Engineer: A phenylalanine sits in a target loop, just beyond a lysine and an arginine, with both antibody chains gathered around it. The target is a TfoX/Sxy family protein from Pseudomonadota, and the binder is an antibody Fv.

Target: MAVSEDYVDYVRELLAWVTGLGSKRMFGGVGMSSEGVSFAVLIDDTLYLKADDRNRPMFEAGGAEIFSYQRQGKTQTMSYWSVPGDVLEDPDLLRQWAETALDAAFRAKR

Starting design: VH: QVQLVQSGAEVKKPGASVKVSCKASGYTFTDYGIVWVRQAPGQGLEWMGDLELDTDLIFYSENFKGRVTMTRDTSTSTVYMELSSLRSEDTAVYYCARFDGYKLKLDHWGQGTLVTVSS VL: DIQMTQSPSSLSASVGDRVTITCQASQDIYKHLSWYQQKPGKAPKLLIYYADKLADGVPSRFSGSGSGQDYTLTISSLQPEDFATYYCLQYRSVPATFGQGTKLEIK

Predicted starting complex, target first:
């Protein structure tokens, strides 16, 4: 699993409005944060946003899919949801989704 | 000063499991990733997987698919690696190491844990 | 998976010699490469990260270079404490992979 530098740069531009936007490498991708609080991950050139019970219904209605992987016949999931292409290409909608992910991230930080 | 202190050596029989701990200190535990690497006697280093502690994402080597489980206990700043269905080929020293994803370096290593698998 | 081919497998050298060790990746790893020194019975020690950046506390006789698929570790003037095994690691993609190692021995 990897993520291209071009994709990272592209997403950083789309999310440039995020206060204190930072990124750091991990072996399977890139984690993104606002003022050190993680709210998104980039895996296999796909943007995933953090979700909780409050923003998950909006993500599901928009066609997002939970990040999951197989491990010895079992599916494991993380509370990160993919951003569909049509959302990614709409700056206002992407910002709305990202803001709810930031809210979820800061609630979890408490 | 950053320290990673691992649990002591283990002797196991084939088919058993082993769980190795790695206790971190001297830094903010959740700001860094933890990587597991093993080294069989007289052999090179082999990456087993990593746990990114701020996102809880885990990536495993396919060479160990299904036999490795990585977990953490944030309250004690400790990560665990469990290897199941042990074989004689799993005899090795197991290391944990800290990954700094901002500076792109694997900068601090635990002292290693010898796991011996023998009949 | 990215294969790392490290050369040479072993090397004999004298104190004061200039030593070079190479790693070749099977595809571009965009300088996501690090070098480690390991002495018998000890954990690996980071020397160089991001291809060419010297880790804290590592003597300046160690240097790294390279880009794309080809990377080099150089020891400019070998010291007695430098006799060890050296490994490269690519961490661009999962699975991360080590070179097979280079054993540096005193001549």
């Amino acid at each position: 699993m990897a993520v291209s530098e071009d994709y990272v740069d592209y997403v950083r531009e789309l999310l440039a409005w995020v206060t204190g936007l930072g990124s750091k490498r991990m072996f399977g991708g890139v984690g993104m944060s606002s003022e050190g609080v993680s709210f998104a991950v980039l895996i296999d050139d796909t943007l995933y946003l953090k979700a909780d019970d409050r923003n998950r219904p909006m993500f599901e209605a928009g066609g997002a899919e939970i990040f999951s992987y197989q491990r010895q016949g079992k599916t494991q999931t993380m509370s990160y949801w993919s951003v569909p292409g049509d959302v990614l290409e709409d700056p206002d909608l992407l910002r709305q989704w990202a803001e709810t992910a930031l809210d979820a991230a800061f609630r979890a930080k408490r | 000063q950053v320290q990673l202190v691992q649990s002591g050596a283990e002797v196991k029989k084939p088919g058993a499991s082993v769980k190795v701990s790695c206790k971190a200190s001297g830094y903010t535990f959740t700001d860094y990733g933890i990587v597991w690497v093993r080294q069989a006697p007289g052999q090179g280093l082999e990456w087993m997987g990593d746990l990114e502690l701020d996102t809880d994402l885990i990536f495993y080597s396919e060479n160990f698919k299904g036999r490795v489980t990585m977990t953490r206990d944030t309250s004690t700043s400790t990560v665990y690696m469990e290897l199941s269905s042990l074989r004689s080929e799993d005899t090795a020293v197991y290391y944990c190491a800290r990954f700094d994803g901002y500076k792109l370096k694997l900068d601090h290593w635990g002292q290693g844990t010898l796991v011996t698998v023998s009949s | 998976d990215i294969q790392m081919t490290q050369s040479p497998s072993s090397l004999s050298a004298s104190v004061g010699d200039r030593v070079t060790i190479t790693c070749q990746a099977s595809q571009d790893i965009y300088k996501h490469l690090s070098w480690y020194q390991q002495k018998p019975g000890k954990a690996p020690k980071l020397l160089i990260y991001y291809a060419d950046k010297l880790a804290d506390g590592v003597p300046s006789r160690f240097s790294g270079s390279g880009s794309g698929q080809d990377y080099t570790l150089t020891i400019s003037s070998l010291q007695p404490e430098d006799f060890a095994t050296y490994y490269c690691l690519q961490y661009r993609s999962v699975p991360a992979t080590f070179g097979q190692g280079t054993k540096l021995e005193i001549k």

How do they meet?

Analyst: These structures and outcomes all come from computation, without experimental testing. Numbering runs sequentially along each chain; H: and L: mark the binder's heavy and light chains, and unprefixed residues are the target's. That phenylalanine, Phe27, is surrounded by residues including H:Val35, H:Phe99, L:Tyr91 and L:Val94. CDR-H2 acids pair with Lys24, while CDR-H3 lies along Arg25.

Engineer: I'm deciding whether to order L:Tyr30 to Ile. Does it look better or worse than the start?

Analyst: Neither; predicted binding is about the same. Both side chains only graze Glu5 from CDR-L1, so there is apparently little to lose. The start remains the running best.

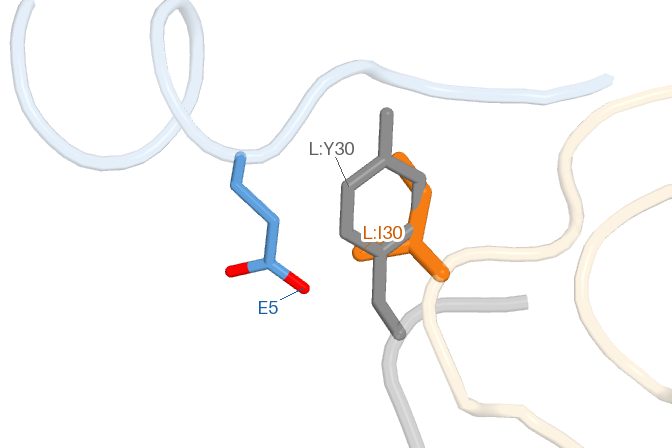
L:Tyr30 to Ile near Glu5, with the old side chain gray, the new one orange and target residues blue. These views use one predicted model apiece and draw its polar contacts as dashes; the text goes by what most predictions agree on, which may be fewer bonds.

Engineer: Would I regret ordering H:Asp31 to Ile, H:Phe59 to Lys and L:Val94 to Ser together?

Analyst: Probably; predicted binding gets far worse. The original residues touch Lys24, Met1, Phe27 and Gly28, but this candidate cannot be placed reliably. Losing two hydrophobic side chains near Met1 and Phe27 is a plausible cause, though uncertain.

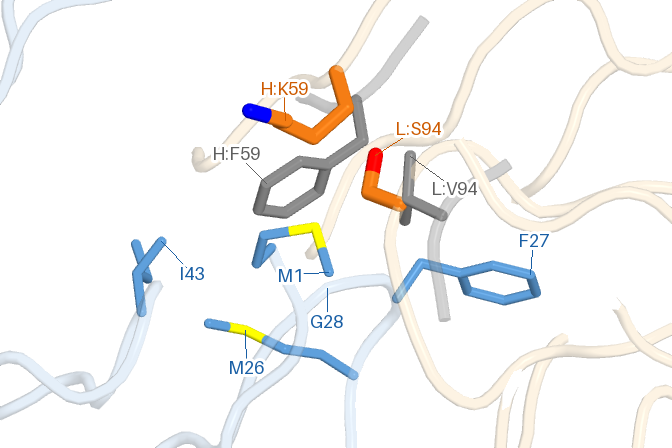
L:Val94 to Ser and H:Phe59 to Lys, with Met1, Phe27 and Gly28.

Engineer: How would binding shift with H:Leu104 to Glu?

Analyst: It is predicted to strengthen. Both residues rest against Arg25 from CDR-H3, but glutamate presumably complements its positive charge. L:Tyr91 also gains contact with Arg25, and L:His32 hydrogen-bonds to Glu5. This becomes the running best.

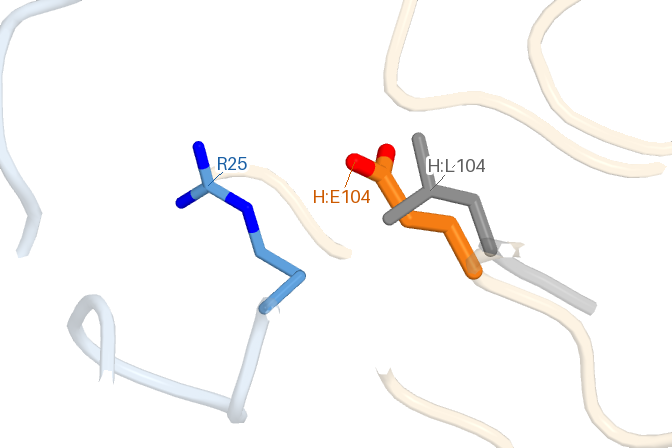
H:Leu104 to Glu beside Arg25.

Engineer: Is it true that H:Ile58 to Thr, H:Phe99 to Glu and L:Arg92 to Tyr would leave binding unaffected?

Analyst: No, predicted binding drops sharply. In CDR-H3, H:Phe99 spans Arg25, Met26 and Phe27, whereas glutamate reaches only Phe27. H:Thr58 loses a backbone hydrogen bond to Tyr69, and L:Tyr92 trades bonds to Val3 and Glu5 for contact with Ala2. Any of these could contribute.

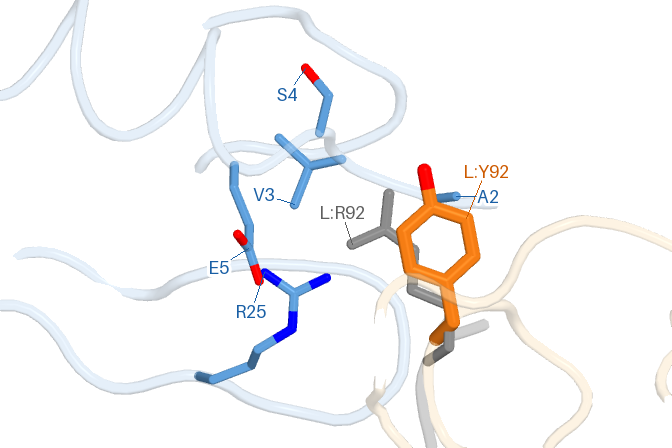
L:Arg92 to Tyr, with Ala2, Val3, Glu5 and Arg25.

Engineer: Better or worse with H:Phe99 to Glu and L:Arg92 to Phe?

Analyst: Far worse, by prediction. H:Glu99 again lets go of Arg25 and Met26, and L:Phe92 merely brushes the target where arginine made polar bonds. A charge beside the Phe27 ring may be costly, though that swap isn't isolated.

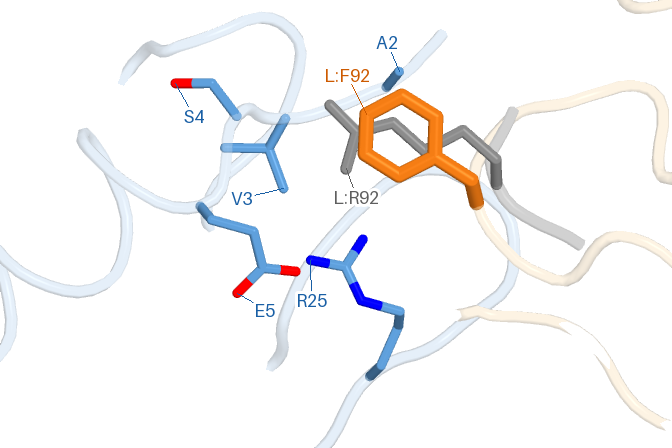
L:Arg92 to Phe, with Ala2, Val3, Glu5 and Arg25.

Engineer: Would I regret combining H:Thr55 to Pro, H:Glu104 to Leu and L:Arg92 to Tyr?

Analyst: Probably; modelled binding gets worse. In CDR-H2, proline touches more residues, including Met26 and Ser38, but loses threonine's backbone hydrogen bond to Tyr80. L:Tyr92 again gives up arginine's bonds, and H:Leu104 undoes the earlier favorable swap, which likely explains some of the drop.

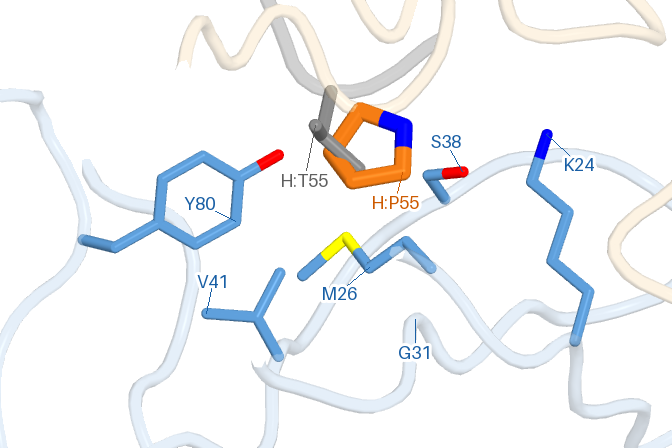
H:Thr55 to Pro, with Met26, Ser38, Val41 and Tyr80.

Engineer: What shift comes with H:Tyr32 to Phe and H:Phe99 to Asn?

Analyst: Binding is expected to weaken greatly. H:Tyr32 only skims Lys24, and its replacement makes no lasting contact. H:Asn99, like glutamate, keeps only Phe27. Since asparagine is neutral, the shared problem seems to be losing the broad aromatic ring.

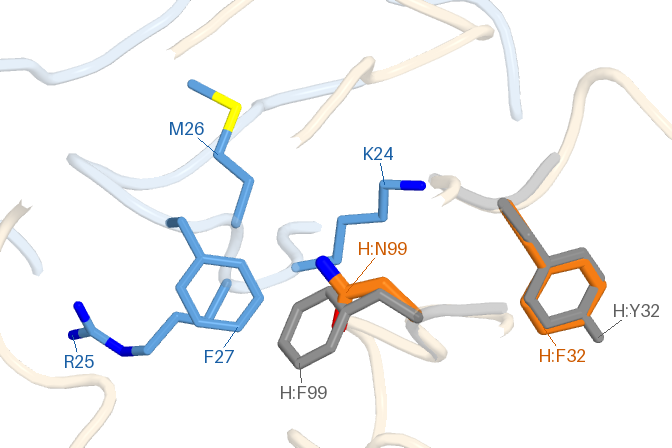
H:Phe99 to Asn and H:Tyr32 to Phe, with Lys24, Arg25, Met26 and Phe27.

Engineer: Would H:Asp31 to Trp, H:Phe59 to Trp and H:Gly101 to Asp leave binding unchanged?

Analyst: No, computed binding falls steeply. H:Trp31 keeps the backbone bond to Lys24, and H:Trp59 adds contacts, including Ile43. H:Asp101 forms a salt bridge with Lys24 but loses glycine's backbone pairing with Arg25, while H:Phe99 and L:Tyr91 also leave Arg25. That disturbance may outweigh the additions.

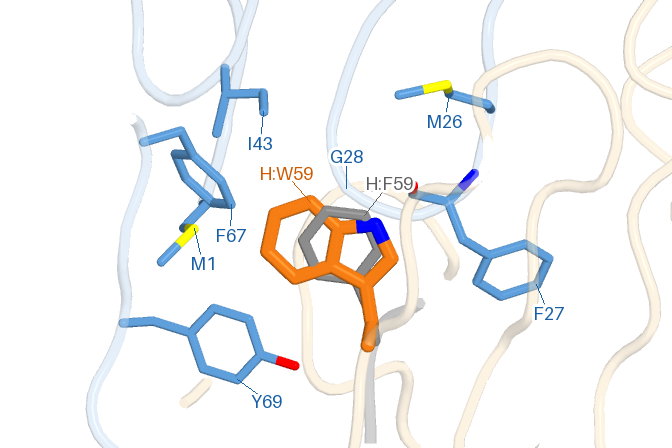
H:Phe59 to Trp, with Met1, Phe27, Gly28, Ile43 and Phe67.

Engineer: Is H:Thr55 to Ser a better or worse order than the running best?

Analyst: Neither; the prediction is about level. Serine loses the Val41 contact but keeps the backbone bond to Tyr80, suggesting threonine's methyl group is dispensable. The running best keeps threonine.

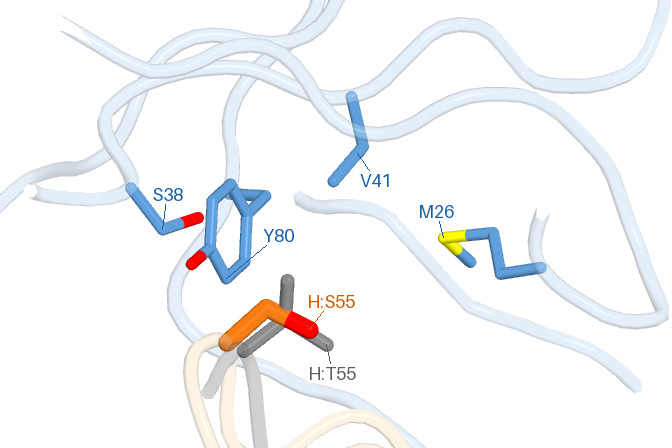
H:Thr55 to Ser, with Val41 and Tyr80.

Engineer: Is H:Val35 to Ile something I'd regret?

Analyst: Not really; predicted binding is essentially unchanged. Both sit against Phe27, although H:Trp47 loses its contact with the ring. The extra carbon seems to offer no net benefit, so valine stays.

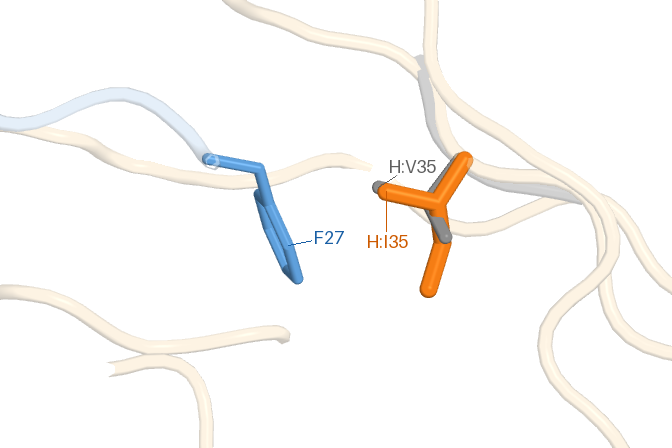
H:Val35 to Ile against Phe27.

Engineer: How would binding respond to H:Asp31 to Lys and H:Glu52 to Asp?

Analyst: It would probably strengthen, the predictions say. In the running best, H:Glu52 only contacts Met26; the shorter aspartate keeps that and forms a salt bridge with Lys24. H:Lys31, in CDR-H1, exchanges a backbone bond with Lys24 for one to the Gly36 backbone. Either could be responsible, and both enter the new running best.

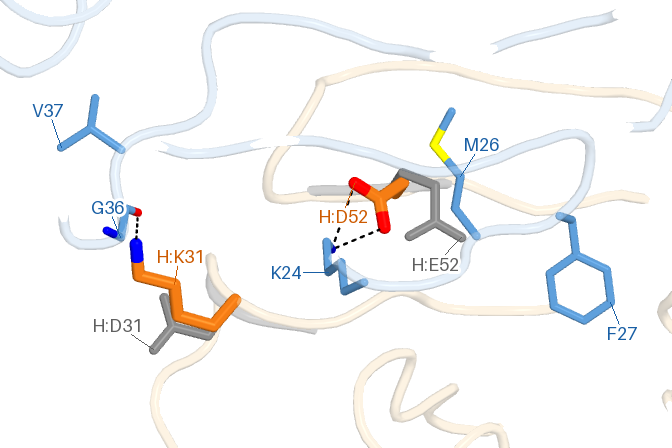
H:Glu52 to Asp and H:Asp31 to Lys, with Lys24, Met26 and Gly36.

Engineer: Is it true that H:Asp52 to Glu, H:Thr55 to Ile and L:Ser93 to Asp would make no difference?

Analyst: No, predicted binding drops. H:Glu52 retains both Lys24 and Met26, so its contacts don't explain it. L:Asp93 settles against Ala2, which serine hardly reaches. H:Ile55 loses Val41 and the Tyr80 hydrogen bond, and H:Leu57 also leaves Val41, hinting at a poorer CDR-H2 fit.

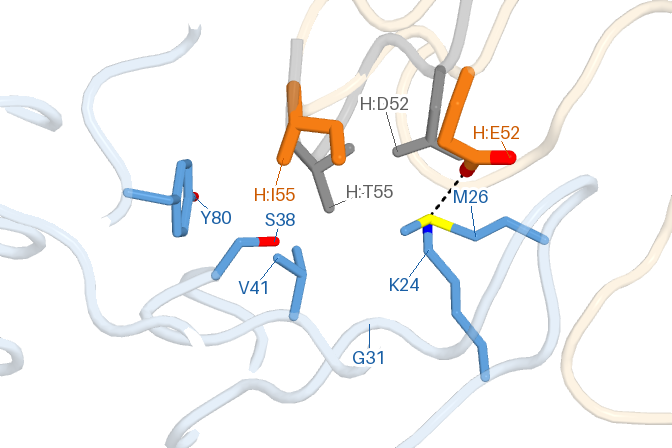
H:Thr55 to Ile and H:Asp52 to Glu, with Lys24, Met26, Val41 and Tyr80.

Engineer: Would a candidate with H:Gly101 to Trp, L:His32 to Asp and L:Ser93 to His bind better or worse?

Analyst: Much worse, as modelled. L:Asp32 turns a faint contact with Arg25 into a salt bridge, and L:His93 stays peripheral. H:Trp101 lies across Arg25, Met26 and Phe27 but loses the backbone pairing, and H:Phe99 leaves Arg25. The large ring may crowd out its neighbours.

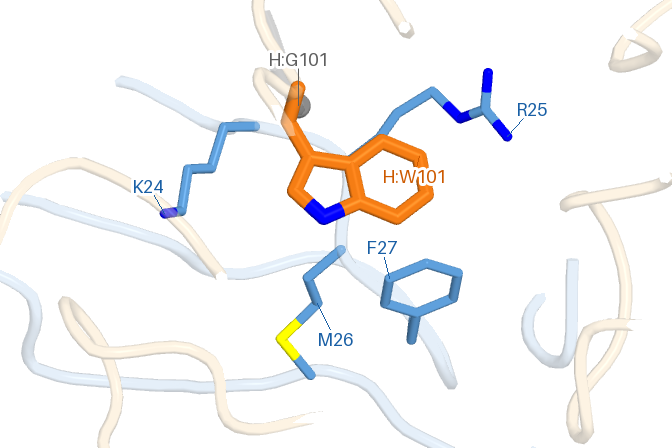
H:Gly101 to Trp, with Arg25, Met26 and Phe27.

Engineer: Would I regret H:Gly33 to Ala, L:Arg92 to Tyr and L:Val94 to Ile?

Analyst: No, predicted binding improves, making this the running best. In CDR-L3, L:Tyr92 packs against Ala2 and Val3, this time keeping the hydrogen bond to the Val3 backbone, and removes a positive charge near Arg25. L:Ile94 holds Phe27 and the backbone bond to Met1, trading Gly28 for packing against Met1. H:Ala33, like glycine, makes no lasting contact, and H:Glu104 loses a salt bridge with Arg25. No swap earns sole credit, and tyrosine's earlier showings suggest context matters.

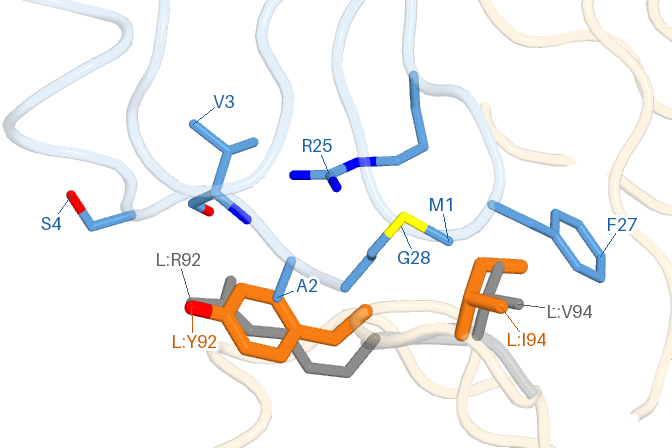
L:Arg92 to Tyr and L:Val94 to Ile, with Met1, Ala2, Val3, Arg25 and Phe27.

Engineer: How would binding move with H:Thr55 to Ser, H:Ile58 to Ser and H:Gly101 to Glu?

Analyst: It is expected to weaken. H:Ser55 sheds Met26 and Val41, though that swap alone was neutral earlier. H:Ser58 exchanges the backbone bond to Tyr69 for contact with Arg71. H:Glu101 keeps the Arg25 pairing and adds a salt bridge with Lys24, so the visible losses lie mainly around CDR-H2.

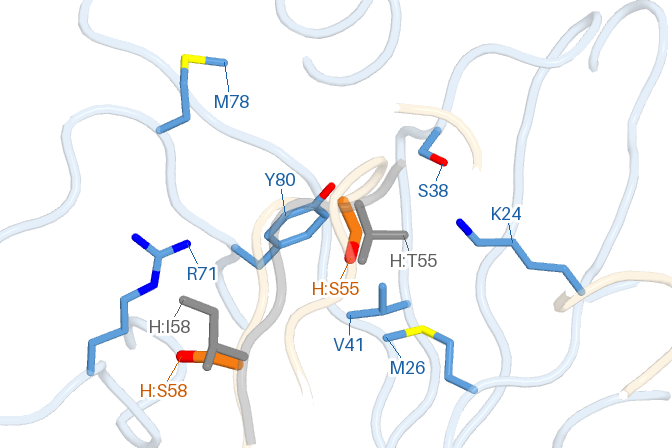
H:Thr55 to Ser and H:Ile58 to Ser, with Met26, Val41, Arg71 and Tyr80.

Engineer: Would binding be unaffected by H:Gly101 to Pro, L:Tyr91 to Trp and L:Ile94 to Pro?

Analyst: No, the model shows a large drop. Backbone pairings vanish at all three positions: with Arg25, Gly28 and Met1, respectively. Proline has no amide hydrogen to donate, which may explain two of those losses. L:Trp91 keeps Phe27 but releases Arg25.

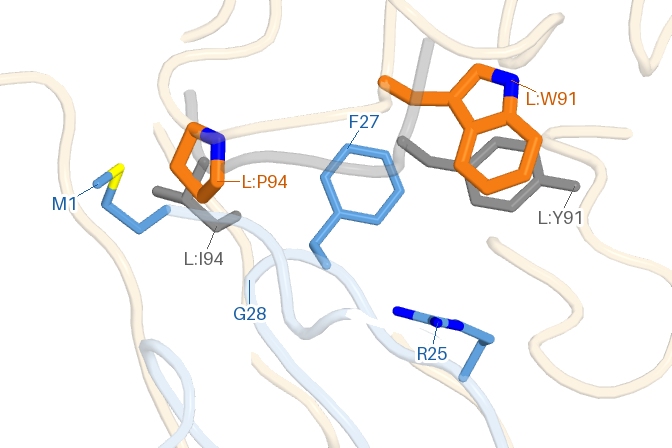
L:Tyr91 to Trp and L:Ile94 to Pro, with Met1, Arg25, Phe27 and Gly28.

Engineer: Should I expect better or worse from H:Leu57 to Ile?

Analyst: Neither; computed binding is similar. Isoleucine misses Val41 but still covers Met26, Phe67, Met78 and Tyr80, so this hydrophobic patch appears to accept either shape. Leucine stays.

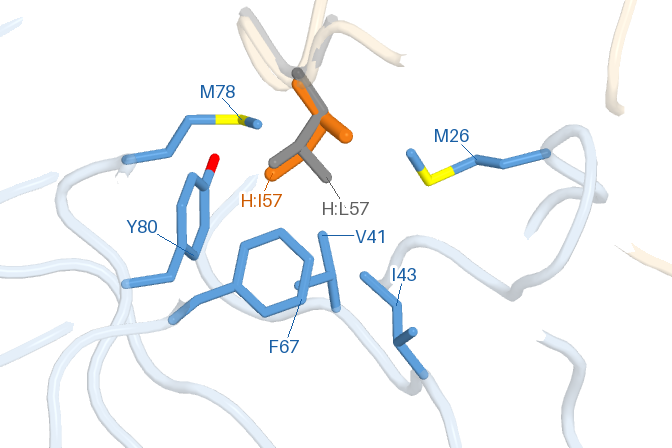
H:Leu57 to Ile, with Met26, Val41, Phe67, Met78 and Tyr80.

Engineer: Would I regret H:Asp52 to Tyr, H:Glu104 to Leu and L:Ile94 to Val?

Analyst: Probably; predicted binding is far worse. H:Tyr52 hydrogen-bonds to the Phe27 backbone but forfeits the Lys24 salt bridge. H:Leu104 still touches Arg25, and L:Val94 keeps isoleucine's contacts. Removing acids beside both basic residues is the likeliest cause.

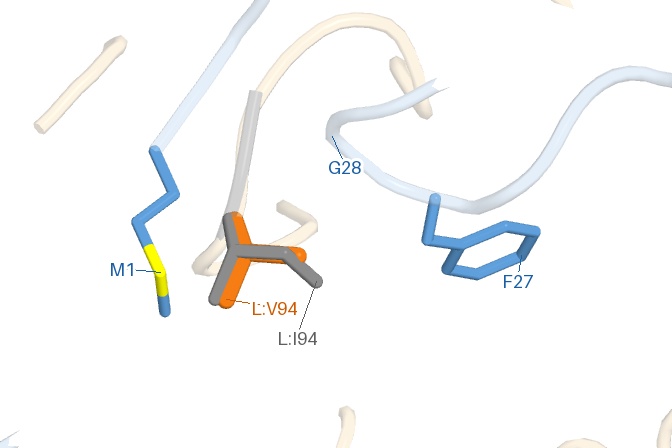
L:Ile94 to Val, with Met1 and Phe27.

Engineer: Which design comes out best overall?

Analyst: The one carrying H:Lys31, H:Ala33, H:Asp52, H:Glu104, L:Tyr92 and L:Ile94. It is predicted to bind far better than the start, with a confidently modelled interface.

Final design: VH: QVQLVQSGAEVKKPGASVKVSCKASGYTFTKYAIVWVRQAPGQGLEWMGDLDLDTDLIFYSENFKGRVTMTRDTSTSTVYMELSSLRSEDTAVYYCARFDGYKEKLDHWGQGTLVTVSS VL: DIQMTQSPSSLSASVGDRVTITCQASQDIYKHLSWYQQKPGKAPKLLIYYADKLADGVPSRFSGSGSGQDYTLTISSLQPEDFATYYCLQYYSIPATFGQGTKLEIK

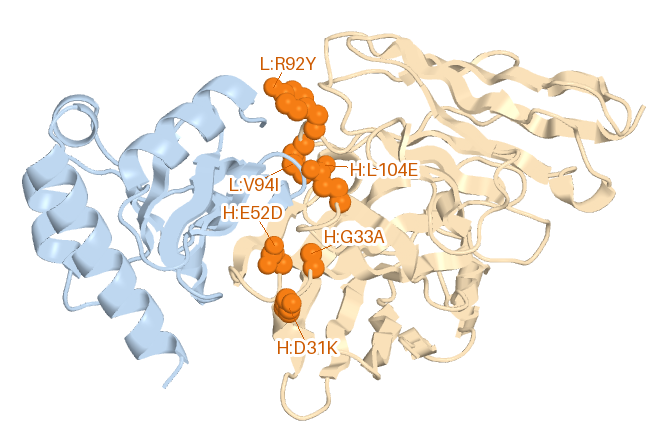
The whole final complex, with the target pale blue, the binder pale orange and side chains that differ from the start as orange spheres.

Engineer: So what does this target want from a binder?

Analyst: The predictions favor a largely hydrophobic pocket for Phe27, lined by H:Val35, H:Trp47, H:Phe99, L:Tyr91 and L:Ile94, with acids alongside: H:Asp52 and H:Asp54 for Lys24, and H:Glu104 for Arg25. Only that glutamate gives a predicted gain as a lone swap.

They also favor an aliphatic side chain at H:57 over the Met26 and Phe67 patch, threonine or serine at H:55 beside Tyr80, and L:Tyr92 with L:Ile94 along the target's N-terminus. Glycine suits H:101, since every candidate replacing it fares worse, though always with other swaps.

They argue against polar replacements for H:Phe99, prolines where backbones pair, and stripping the acids. Added bulk or an extra salt bridge seems a poor trade if it disturbs the existing hold on Arg25.